# Reviewing an antibody Fv designed against cytochrome c6

A helical methionine, flanked by an alanine and several lysines, marked the site on bacterial cytochrome c6 where this antibody Fv was placed. The structures were computed and every binding outcome was inferred from them, with nothing measured.

Target sequence: MNRMIRIGVAATLALSASVAMAQAGADTYKSKCAMCHGADGLAQTGAGKAMKVPSVKDFKPGDDLIAITTDGKGKMPSYKGKLTDPQIKEVVSYLKSLGK

Starting design: VH: QVQLVQSGAEVKKPGSSVKVSCKASGGSYLVSIDGWVRQAPGQGLEWVGSVNTDYGETNYARKFQGRVTITADKSSNIAYMELTSLRFEDTAVYYCARAGYRIEDTDSDITLEPDFVWGQGTTVTVSS VL: QSALTQPPSASGSPGQSVTISCTGTYNDVGRYNGVSWYQQHAGKVPKLMIFEVSMRASGVPDRFSGSKSGNTASLTVSGLQAEDEADYYCSSDLMIDPDDVFGGGTKLTVL

Predicted structure:
Amino acid sequence: MNRMIRIGVAATLALSASVAMAQAGADTYKSKCAMCHGADGLAQTGAGKAMKVPSVKDFKPGDDLIAITTDGKGKMPSYKGKLTDPQIKEVVSYLKSLGK
Amino acid sequence: QVQLVQSGAEVKKPGSSVKVSCKASGGSYLVSIDGWVRQAPGQGLEWVGSVNTDYGETNYARKFQGRVTITADKSSNIAYMELTSLRFEDTAVYYCARAGYRIEDTDSDITLEPDFVWGQGTTVTVSS
Amino acid sequence: QSALTQPPSASGSPGQSVTISCTGTYNDVGRYNGVSWYQQHAGKVPKLMIFEVSMRASGVPDRFSGSKSGNTASLTVSGLQAEDEADYYCSSDLMIDPDDVFGGGTKLTVL
Repeated sequence: MNRMIRIGVAATLALSASVAMAQAGADTYKSKCAMCHGADGLAQTGAGKAMKVPSVKDFKPGDDLIAITTDGKGKMPSYKGKLTDPQIKEVVSYLKSLGK
Repeated sequence: QVQLVQSGAEVKKPGSSVKVSCKASGGSYLVSIDGWVRQAPGQGLEWVGSVNTDYGETNYARKFQGRVTITADKSSNIAYMELTSLRFEDTAVYYCARAGYRIEDTDSDITLEPDFVWGQGTTVTVSS
Repeated sequence: QSALTQPPSASGSPGQSVTISCTGTYNDVGRYNGVSWYQQHAGKVPKLMIFEVSMRASGVPDRFSGSKSGNTASLTVSGLQAEDEADYYCSSDLMIDPDDVFGGGTKLTVL
């Protein structure tokens, strides 16, 4: 009885956390990233073209997107101290989902 | 606030050239596009060309290819448009316009701020 | 040779809504999100109203809105006021294909 109740609660909490993480990543992306990367990640915006922002479909396989977001790269600013480590993970996960 | 100030009106003969300047006062941009747009009397807006000040890339409308040169001097913050082999139909007001992108960086936040500014226009009259 | 097609005129009474269309190609409008709208009063310098299809420029009232569907971008002016009477131009991108960046313009009359 108690083991099945604990399993059911843990599974429900895990699913709720995944949905909340996806929603938080989307909200952060819209407010902080989309002007350069585009709502769809394709960088088909004025800023994206002006700065030569790559489409999410053209990201290099070896790129550490979390490190790039944390430390900045070229014209992309550093978000260290502006976004928390969980927020950076959330937004990078969301951005990767736009590439599929 | 950035302002774009253009050189004064020009009266030119057919076959001659005109060079219009556009000086930006203030503003520090991560990147900017300096564009040139003209408007003939009673007509709509017409794109002439642009320069990306960071990458140096120029783009010219097909009808001006070979007659227009757009440059920018980042150190003086002045852009130029030169139009050669002037014709009567080149009579227009010539505007410079800037799409600039800057980073606003605070202790707790960082945002990209776009800035879109037009110059006052320069009237070029081609008359014999 | 590509052009952004706008109706030459539009009109509405004070308090009503008017929508101005801007039709281009897939490359100019359909897949591209750098579509802008400019307002120009007679004898004045053009003013940016909308950029990135739907973003209002600083100081532009929320009764100005932009959208797109397929290869057509739209500017909607709701709650029309006398000062909205002007010419309106759409544009696409300053960077990729320089031919005919601006639409032909729409003269909006407030009746």

Residues are numbered sequentially along each chain, not by an antibody scheme. In the starting model, the heavy-chain loops surrounded target Ala50 and Met51, with CDR-H3 extending to target Pro77 and Lys82. The light chain met the target between Gln44 and Lys49. Each variant was made from the running best, initially the starting design, and only predicted improvements were carried forward.

## Heavy-chain V31Y

Heavy-chain Val31, in CDR-H1, rested against target Ala50 and Met51. In terms of predicted binding, V31Y made the Fv inferior to the running best.

The tyrosine kept those contacts and reached target Ala47, hydrogen-bonding to its backbone. Meanwhile, heavy-chain Tyr101 lost its own bond to that backbone and its contact with target Ala50. The new ring probably competed with a neighbour already suited to the spot.

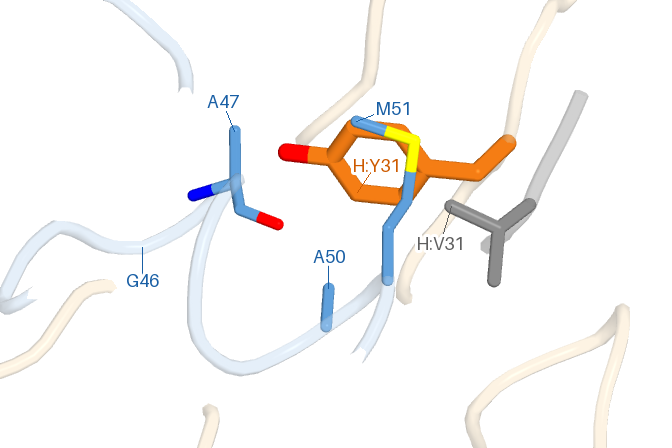
Heavy-chain V31Y, with the old side chain in gray, the new one in orange, and target Gly46, Ala47, Ala50 and Met51 in blue. Each close-up shows one of several predicted models, with close polar atoms joined by dashes; the discussion ignores those that don't recur across predictions.

## Heavy-chain N52K

Heavy-chain Asn52, in CDR-H2, formed a hydrogen bond with the backbone of target Ala50. The computed call for N52K was that binding went down.

Lysine only grazed target Lys49 and Ala50, and heavy-chain Tyr55 lost its hold on target Met51. A short amide apparently fitted this backbone better than a long cation, which target Lys49 may also have repelled.

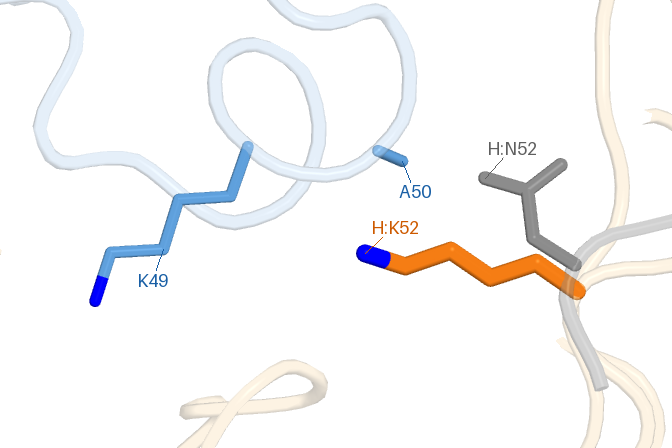
Heavy-chain N52K beside target Lys49 and Ala50.

## Light-chain R31Y

Light-chain Arg31, in CDR-L1, scarcely reached target Gln44. As a variant of the running best, R31Y was predicted to be an equally effective binder.

The ring settled against target Leu42 and Gln44, while heavy-chain Asp54 lost its packing with target Lys75. Extra contact at this edge seemed to bring little net benefit.

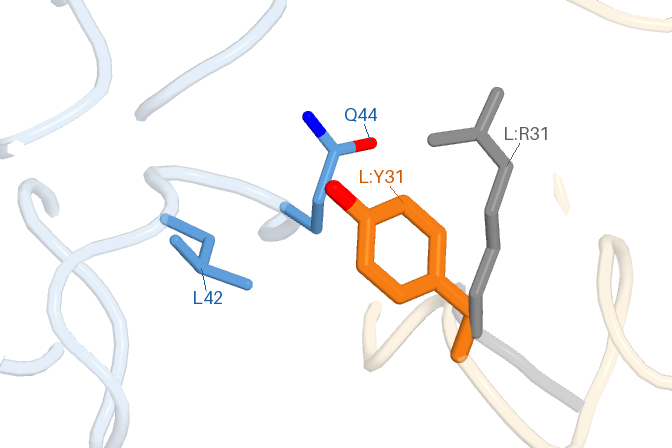
Light-chain R31Y with target Leu42 and Gln44.

## Heavy-chain Y101H

Heavy-chain Tyr101, in CDR-H3, lay across target Ala47, Ala50 and Met51 and hydrogen-bonded to the Ala47 backbone. Once Y101H was made, the Fv was expected to grip the target far more loosely than the running best did.

Histidine touched target Met35 and Ala47 but gave up the hydrogen bond and the packing against Ala50 and Met51. Elsewhere, a backbone bond to target Gln44 disappeared and a bond to target Lys32 formed. The smaller, more polar ring probably could not both cover the nonpolar patch and reach the backbone.

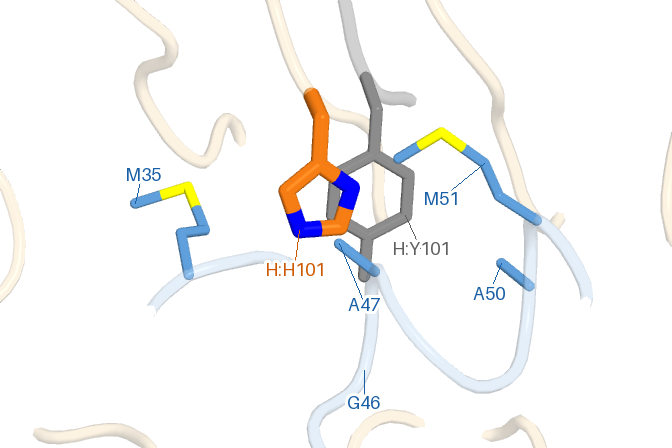
Heavy-chain Y101H among target Met35, Gly46, Ala47, Ala50 and Met51.

## Heavy-chain L30I

Heavy-chain Leu30, in CDR-H1, leaned on target Met51 and Lys75. With L30I, predicted binding held steady.

Isoleucine stayed against target Met51 and met Lys75 through a backbone hydrogen bond instead of packing. The two similarly sized hydrophobic side chains seemed to serve the methionine equally well.

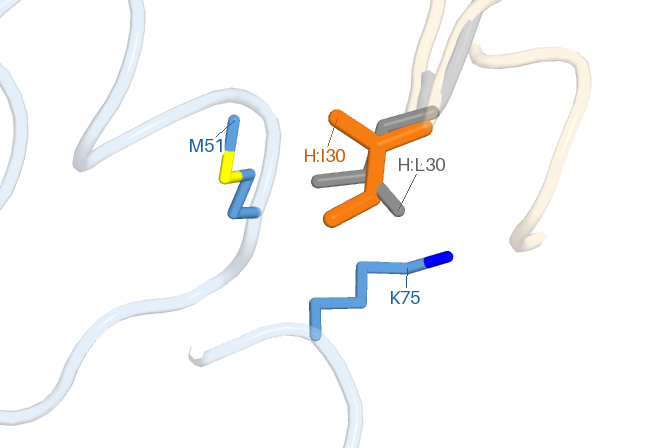
Heavy-chain L30I next to target Met51 and Lys75.

## Heavy-chain D107E

Heavy-chain Asp107, in CDR-H3, brushed target Gly81 and Lys82. For modelled binding, D107E left the Fv on par with the running best.

Glutamate gained a backbone hydrogen bond to target Lys82. The charge was unchanged, and such a bond may do little more than replace one with water.

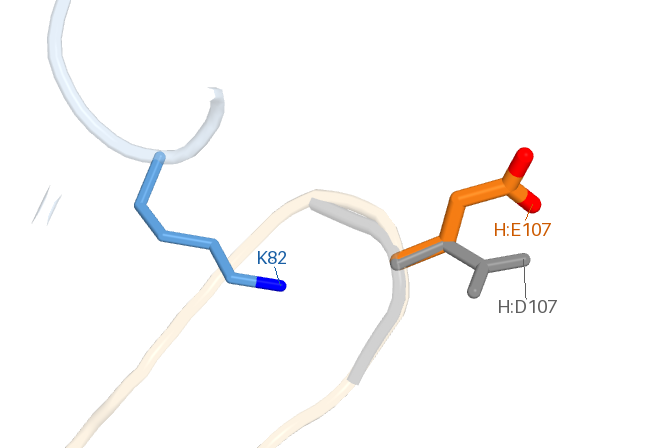
Heavy-chain D107E near target Lys82.

## Light-chain D93G

Light-chain Asp93, in CDR-L3, sat against target Lys49 and formed a salt bridge with it. The prediction for D93G was that binding stayed flat.

Glycine made no lasting contact, and the bridge from heavy-chain Asp54 to target Lys75 also vanished. However, light-chain Phe51 met target Met35, and light-chain Glu52 bonded to the backbone of target Ala47. Either these gains compensated or the bridges had been worth little.

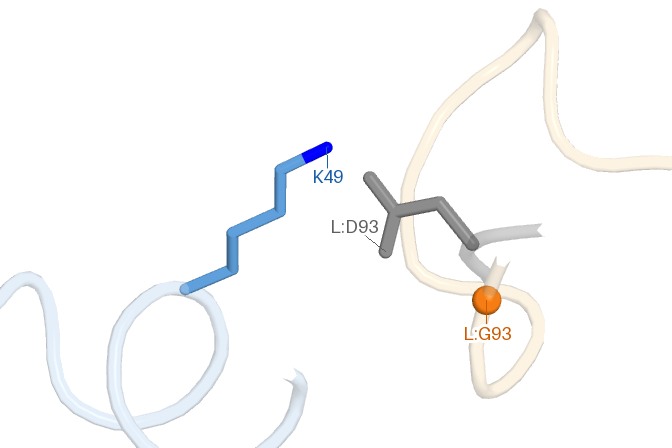
Light-chain D93G with target Lys49.

## Heavy-chain I103W

Heavy-chain Ile103, in CDR-H3, was in contact with target Pro77. The I103W variant was predicted to be a stronger binder than the running best, and it took that place.

Tryptophan kept the proline contact and added a hydrogen bond to the backbone of target Lys75, although heavy-chain Asp54 stopped packing against that lysine. An indole offers both a flat face suited to proline and an NH that can bond to a carbonyl, a combination that plausibly explained the gain.

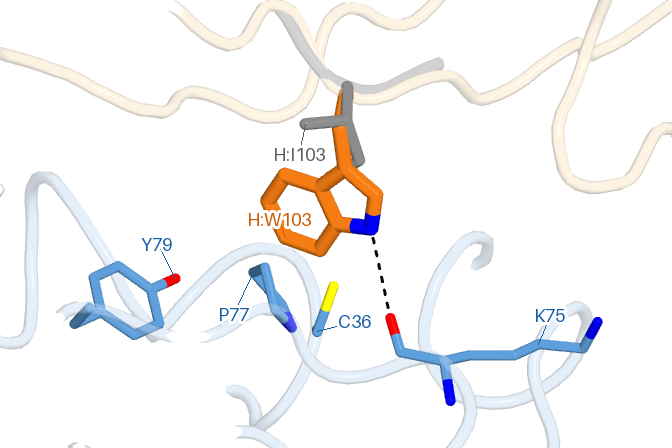
Heavy-chain I103W among target Cys36, Lys75, Pro77 and Tyr79.

## Light-chain N33Y

Light-chain Asn33, in CDR-L1, shared a backbone-to-backbone hydrogen bond with target Gln44. After N33Y, the Fv was expected to hold the target about as tightly as the running best, which now carried heavy-chain I103W.

Tyrosine exchanged that bond for packing against target Asp40. Heavy-chain Tyr101 also reached target Gly46, and light-chain Asp97 paired with target Lys49. The changes apparently balanced out.

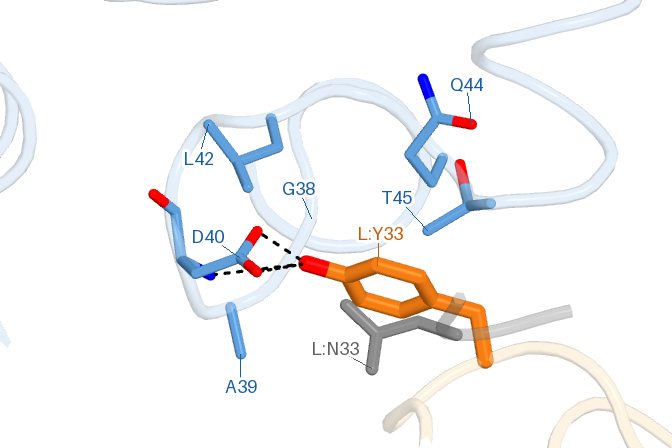
Light-chain N33Y with target Ala39, Asp40, Leu42, Gln44 and Thr45.

## Heavy-chain I33V

Heavy-chain Ile33, in CDR-H1, abutted target Ala50. With I33V, computed binding was essentially unchanged.

Valine preserved the contact, suggesting that isoleucine's extra carbon was not needed to cover the alanine.

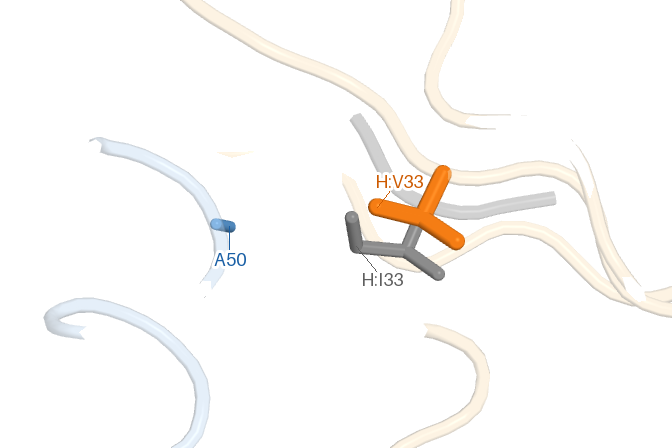
Heavy-chain I33V beside target Ala50.

## Light-chain E52T

Light-chain Glu52, in CDR-L2, touched target Thr45 and hydrogen-bonded to the backbone of target Gly46. In predicted binding, E52T put the Fv level with the running best.

The shorter threonine still met target Thr45 but lost the bond. That bond may only just have repaid the cost of stripping water from a carboxylate.

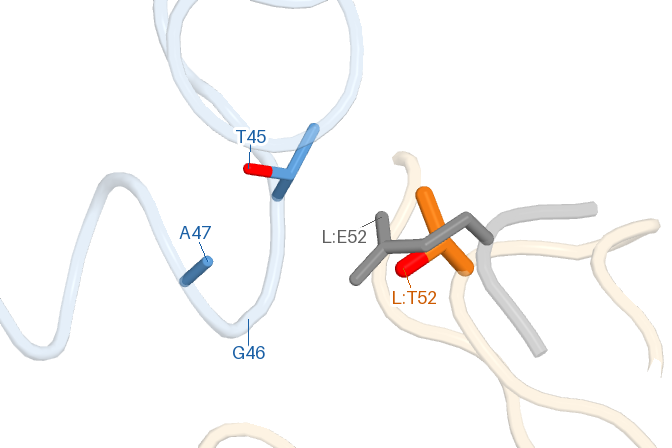
Light-chain E52T alongside target Thr45, Gly46 and Ala47.

## Heavy-chain D105N

Heavy-chain Asp105, in CDR-H3, made a salt bridge with target Lys82. The modelled verdict on D105N was that binding remained flat.

Asparagine hydrogen-bonded to the same lysine, so a neutral polar partner appeared to be sufficient here.

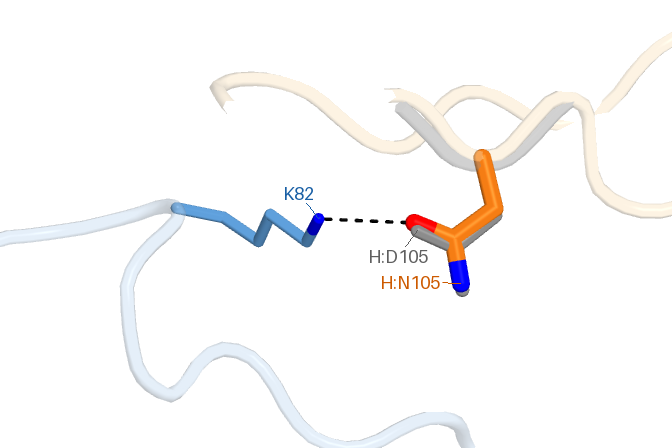
Heavy-chain D105N with target Lys82.

## Light-chain Y32M

Light-chain Tyr32, in CDR-L1, lay against target Gln44 and Lys49. As a variant of the running best, Y32M was computed to bind about equally well.

Methionine only skimmed both residues, and light-chain Asn33 lost its backbone bond to target Gln44, while heavy-chain Tyr101 gained contact with target Gly46. The light-chain ring probably contributed little that could not be made up elsewhere.

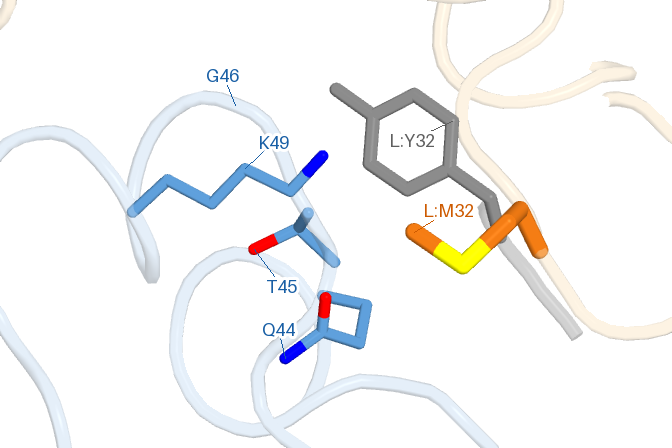
Light-chain Y32M near target Gln44, Thr45, Gly46 and Lys49.

## Heavy-chain P114L

Heavy-chain Pro114, late in CDR-H3, pressed against target Met35. Once P114L was made, the Fv was predicted to grip the target more tightly, and heavy-chain I103W/P114L became the running best.

Leucine itself hardly touched target Met35, so its own contacts did not explain the gain. Heavy-chain Tyr101 added packing with target Met35 and Gly46, and light-chain Ile96 also reached that glycine, while light-chain Asn33 lost its bond to target Gln44. Removing proline's backbone constraint may have let the neighbouring residues settle more favourably.

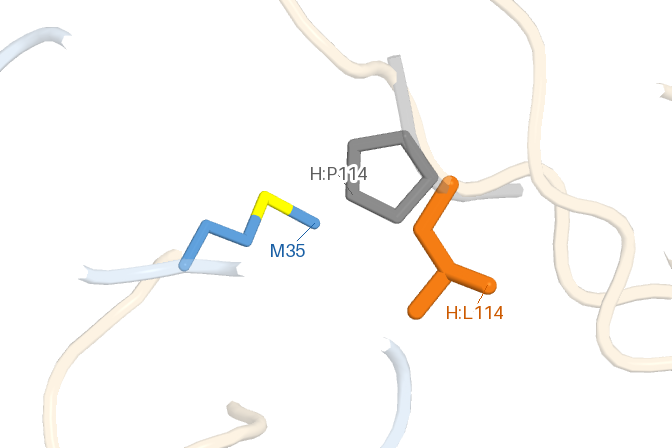
Heavy-chain P114L next to target Met35.

## Heavy-chain Y101T

Heavy-chain Tyr101 now covered target Met35, Gly46, Ala47, Ala50 and Met51, still bonded to the Ala47 backbone. With Y101T, predicted binding weakened sharply.

Threonine retained only the contact with target Met51, and heavy-chain Leu30 came away from target Lys75. A hydroxyl on a short side chain seemed no substitute for one on a large ring. As with histidine, the likely cause was lost reach and coverage.

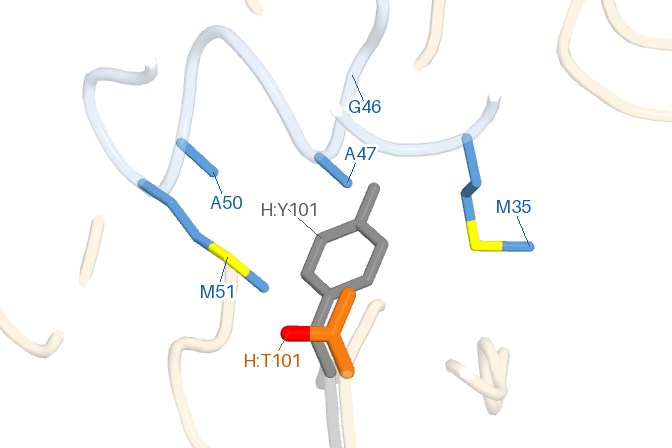
Heavy-chain Y101T among target Met35, Gly46, Ala47, Ala50 and Met51.

## Light-chain Y32M, revisited

In the running best, light-chain Tyr32 now rested only on target Gln44. In terms of expected binding, Y32M again left the Fv on par with the running best.

Methionine made glancing contact with target Gln44 and Lys49, and heavy-chain Tyr101 lost its packing with target Met35. The same result in both backgrounds suggested that the light-chain ring was dispensable.

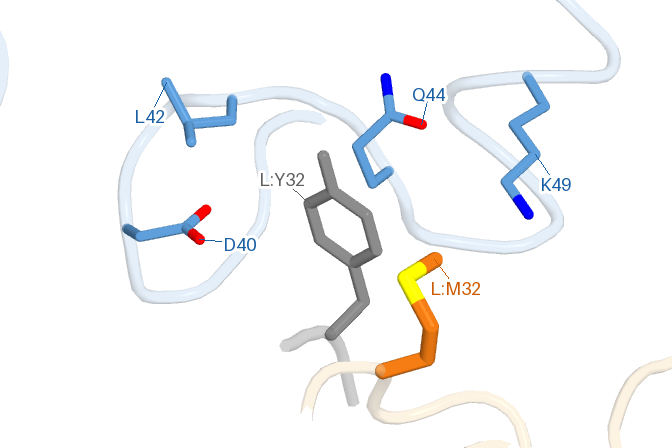
Light-chain Y32M with target Asp40, Leu42, Gln44 and Lys49.

## Heavy-chain S108D

Heavy-chain Ser108, in CDR-H3, lay just within reach of target Gly81 and Lys82. The computed call for S108D was that binding stayed level.

Aspartate remained equally peripheral and formed no salt bridge. Its charge probably stayed mostly in solvent despite the nearby lysine.

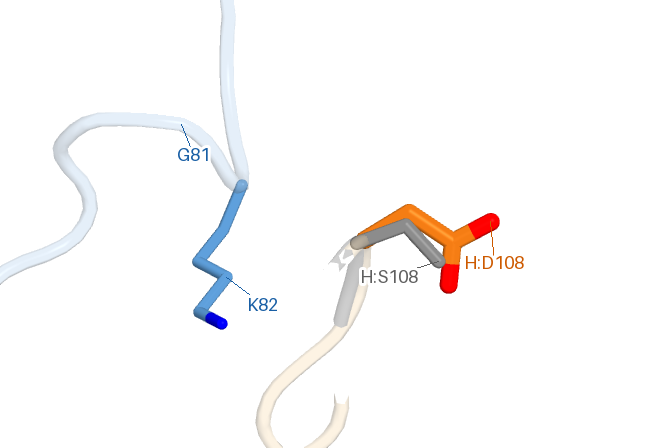
Heavy-chain S108D near target Gly81 and Lys82.

## Heavy-chain I103W/P114L and the site's preferences

The best design overall carried heavy-chain I103W/P114L with an unchanged light chain. It was predicted to bind far better than the starting design, although confidence in its modelled interface was only moderate.

Final design: VH: QVQLVQSGAEVKKPGSSVKVSCKASGGSYLVSIDGWVRQAPGQGLEWVGSVNTDYGETNYARKFQGRVTITADKSSNIAYMELTSLRFEDTAVYYCARAGYRWEDTDSDITLELDFVWGQGTTVTVSS VL: QSALTQPPSASGSPGQSVTISCTGTYNDVGRYNGVSWYQQHAGKVPKLMIFEVSMRASGVPDRFSGSKSGNTASLTVSGLQAEDEADYYCSSDLMIDPDDVFGGGTKLTVL

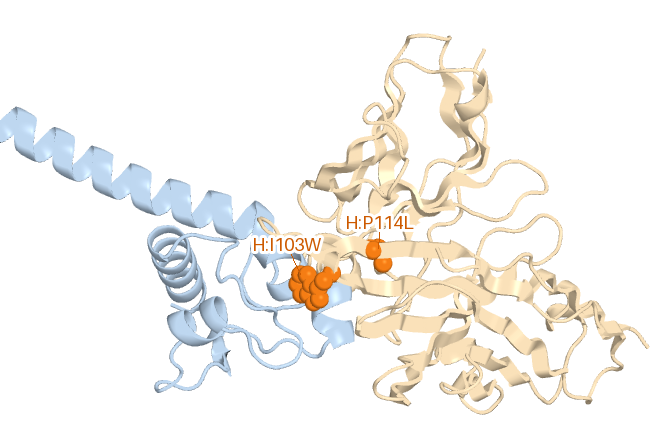
The final complex, with the target in pale blue, the Fv in pale orange and the heavy-chain I103W/P114L side chains as orange spheres.

The predictions favoured an interface carried by the heavy chain, with side chains that combined packing and hydrogen bonds to the target's backbone. Foremost was heavy-chain Tyr101, spanning target Ala47, Ala50 and Met51. They also favoured tryptophan at heavy-chain 103, against target Pro77 and Lys75, and leucine over proline at heavy-chain 114. Beside target Ala50, the compact heavy-chain Val31 and Asn52 were preferred to the longer replacements tried, while either aliphatic residue tested served at heavy-chain 30 and 33.

Individual light-chain substitutions, and changes of charge near target Lys82, made little predicted difference. What the models argued against was disturbing the patch around target Ala50 and Met51: shrinking heavy-chain Tyr101, crowding it with a ring at heavy-chain 31, or replacing the amide of heavy-chain Asn52 with a long, positively charged side chain.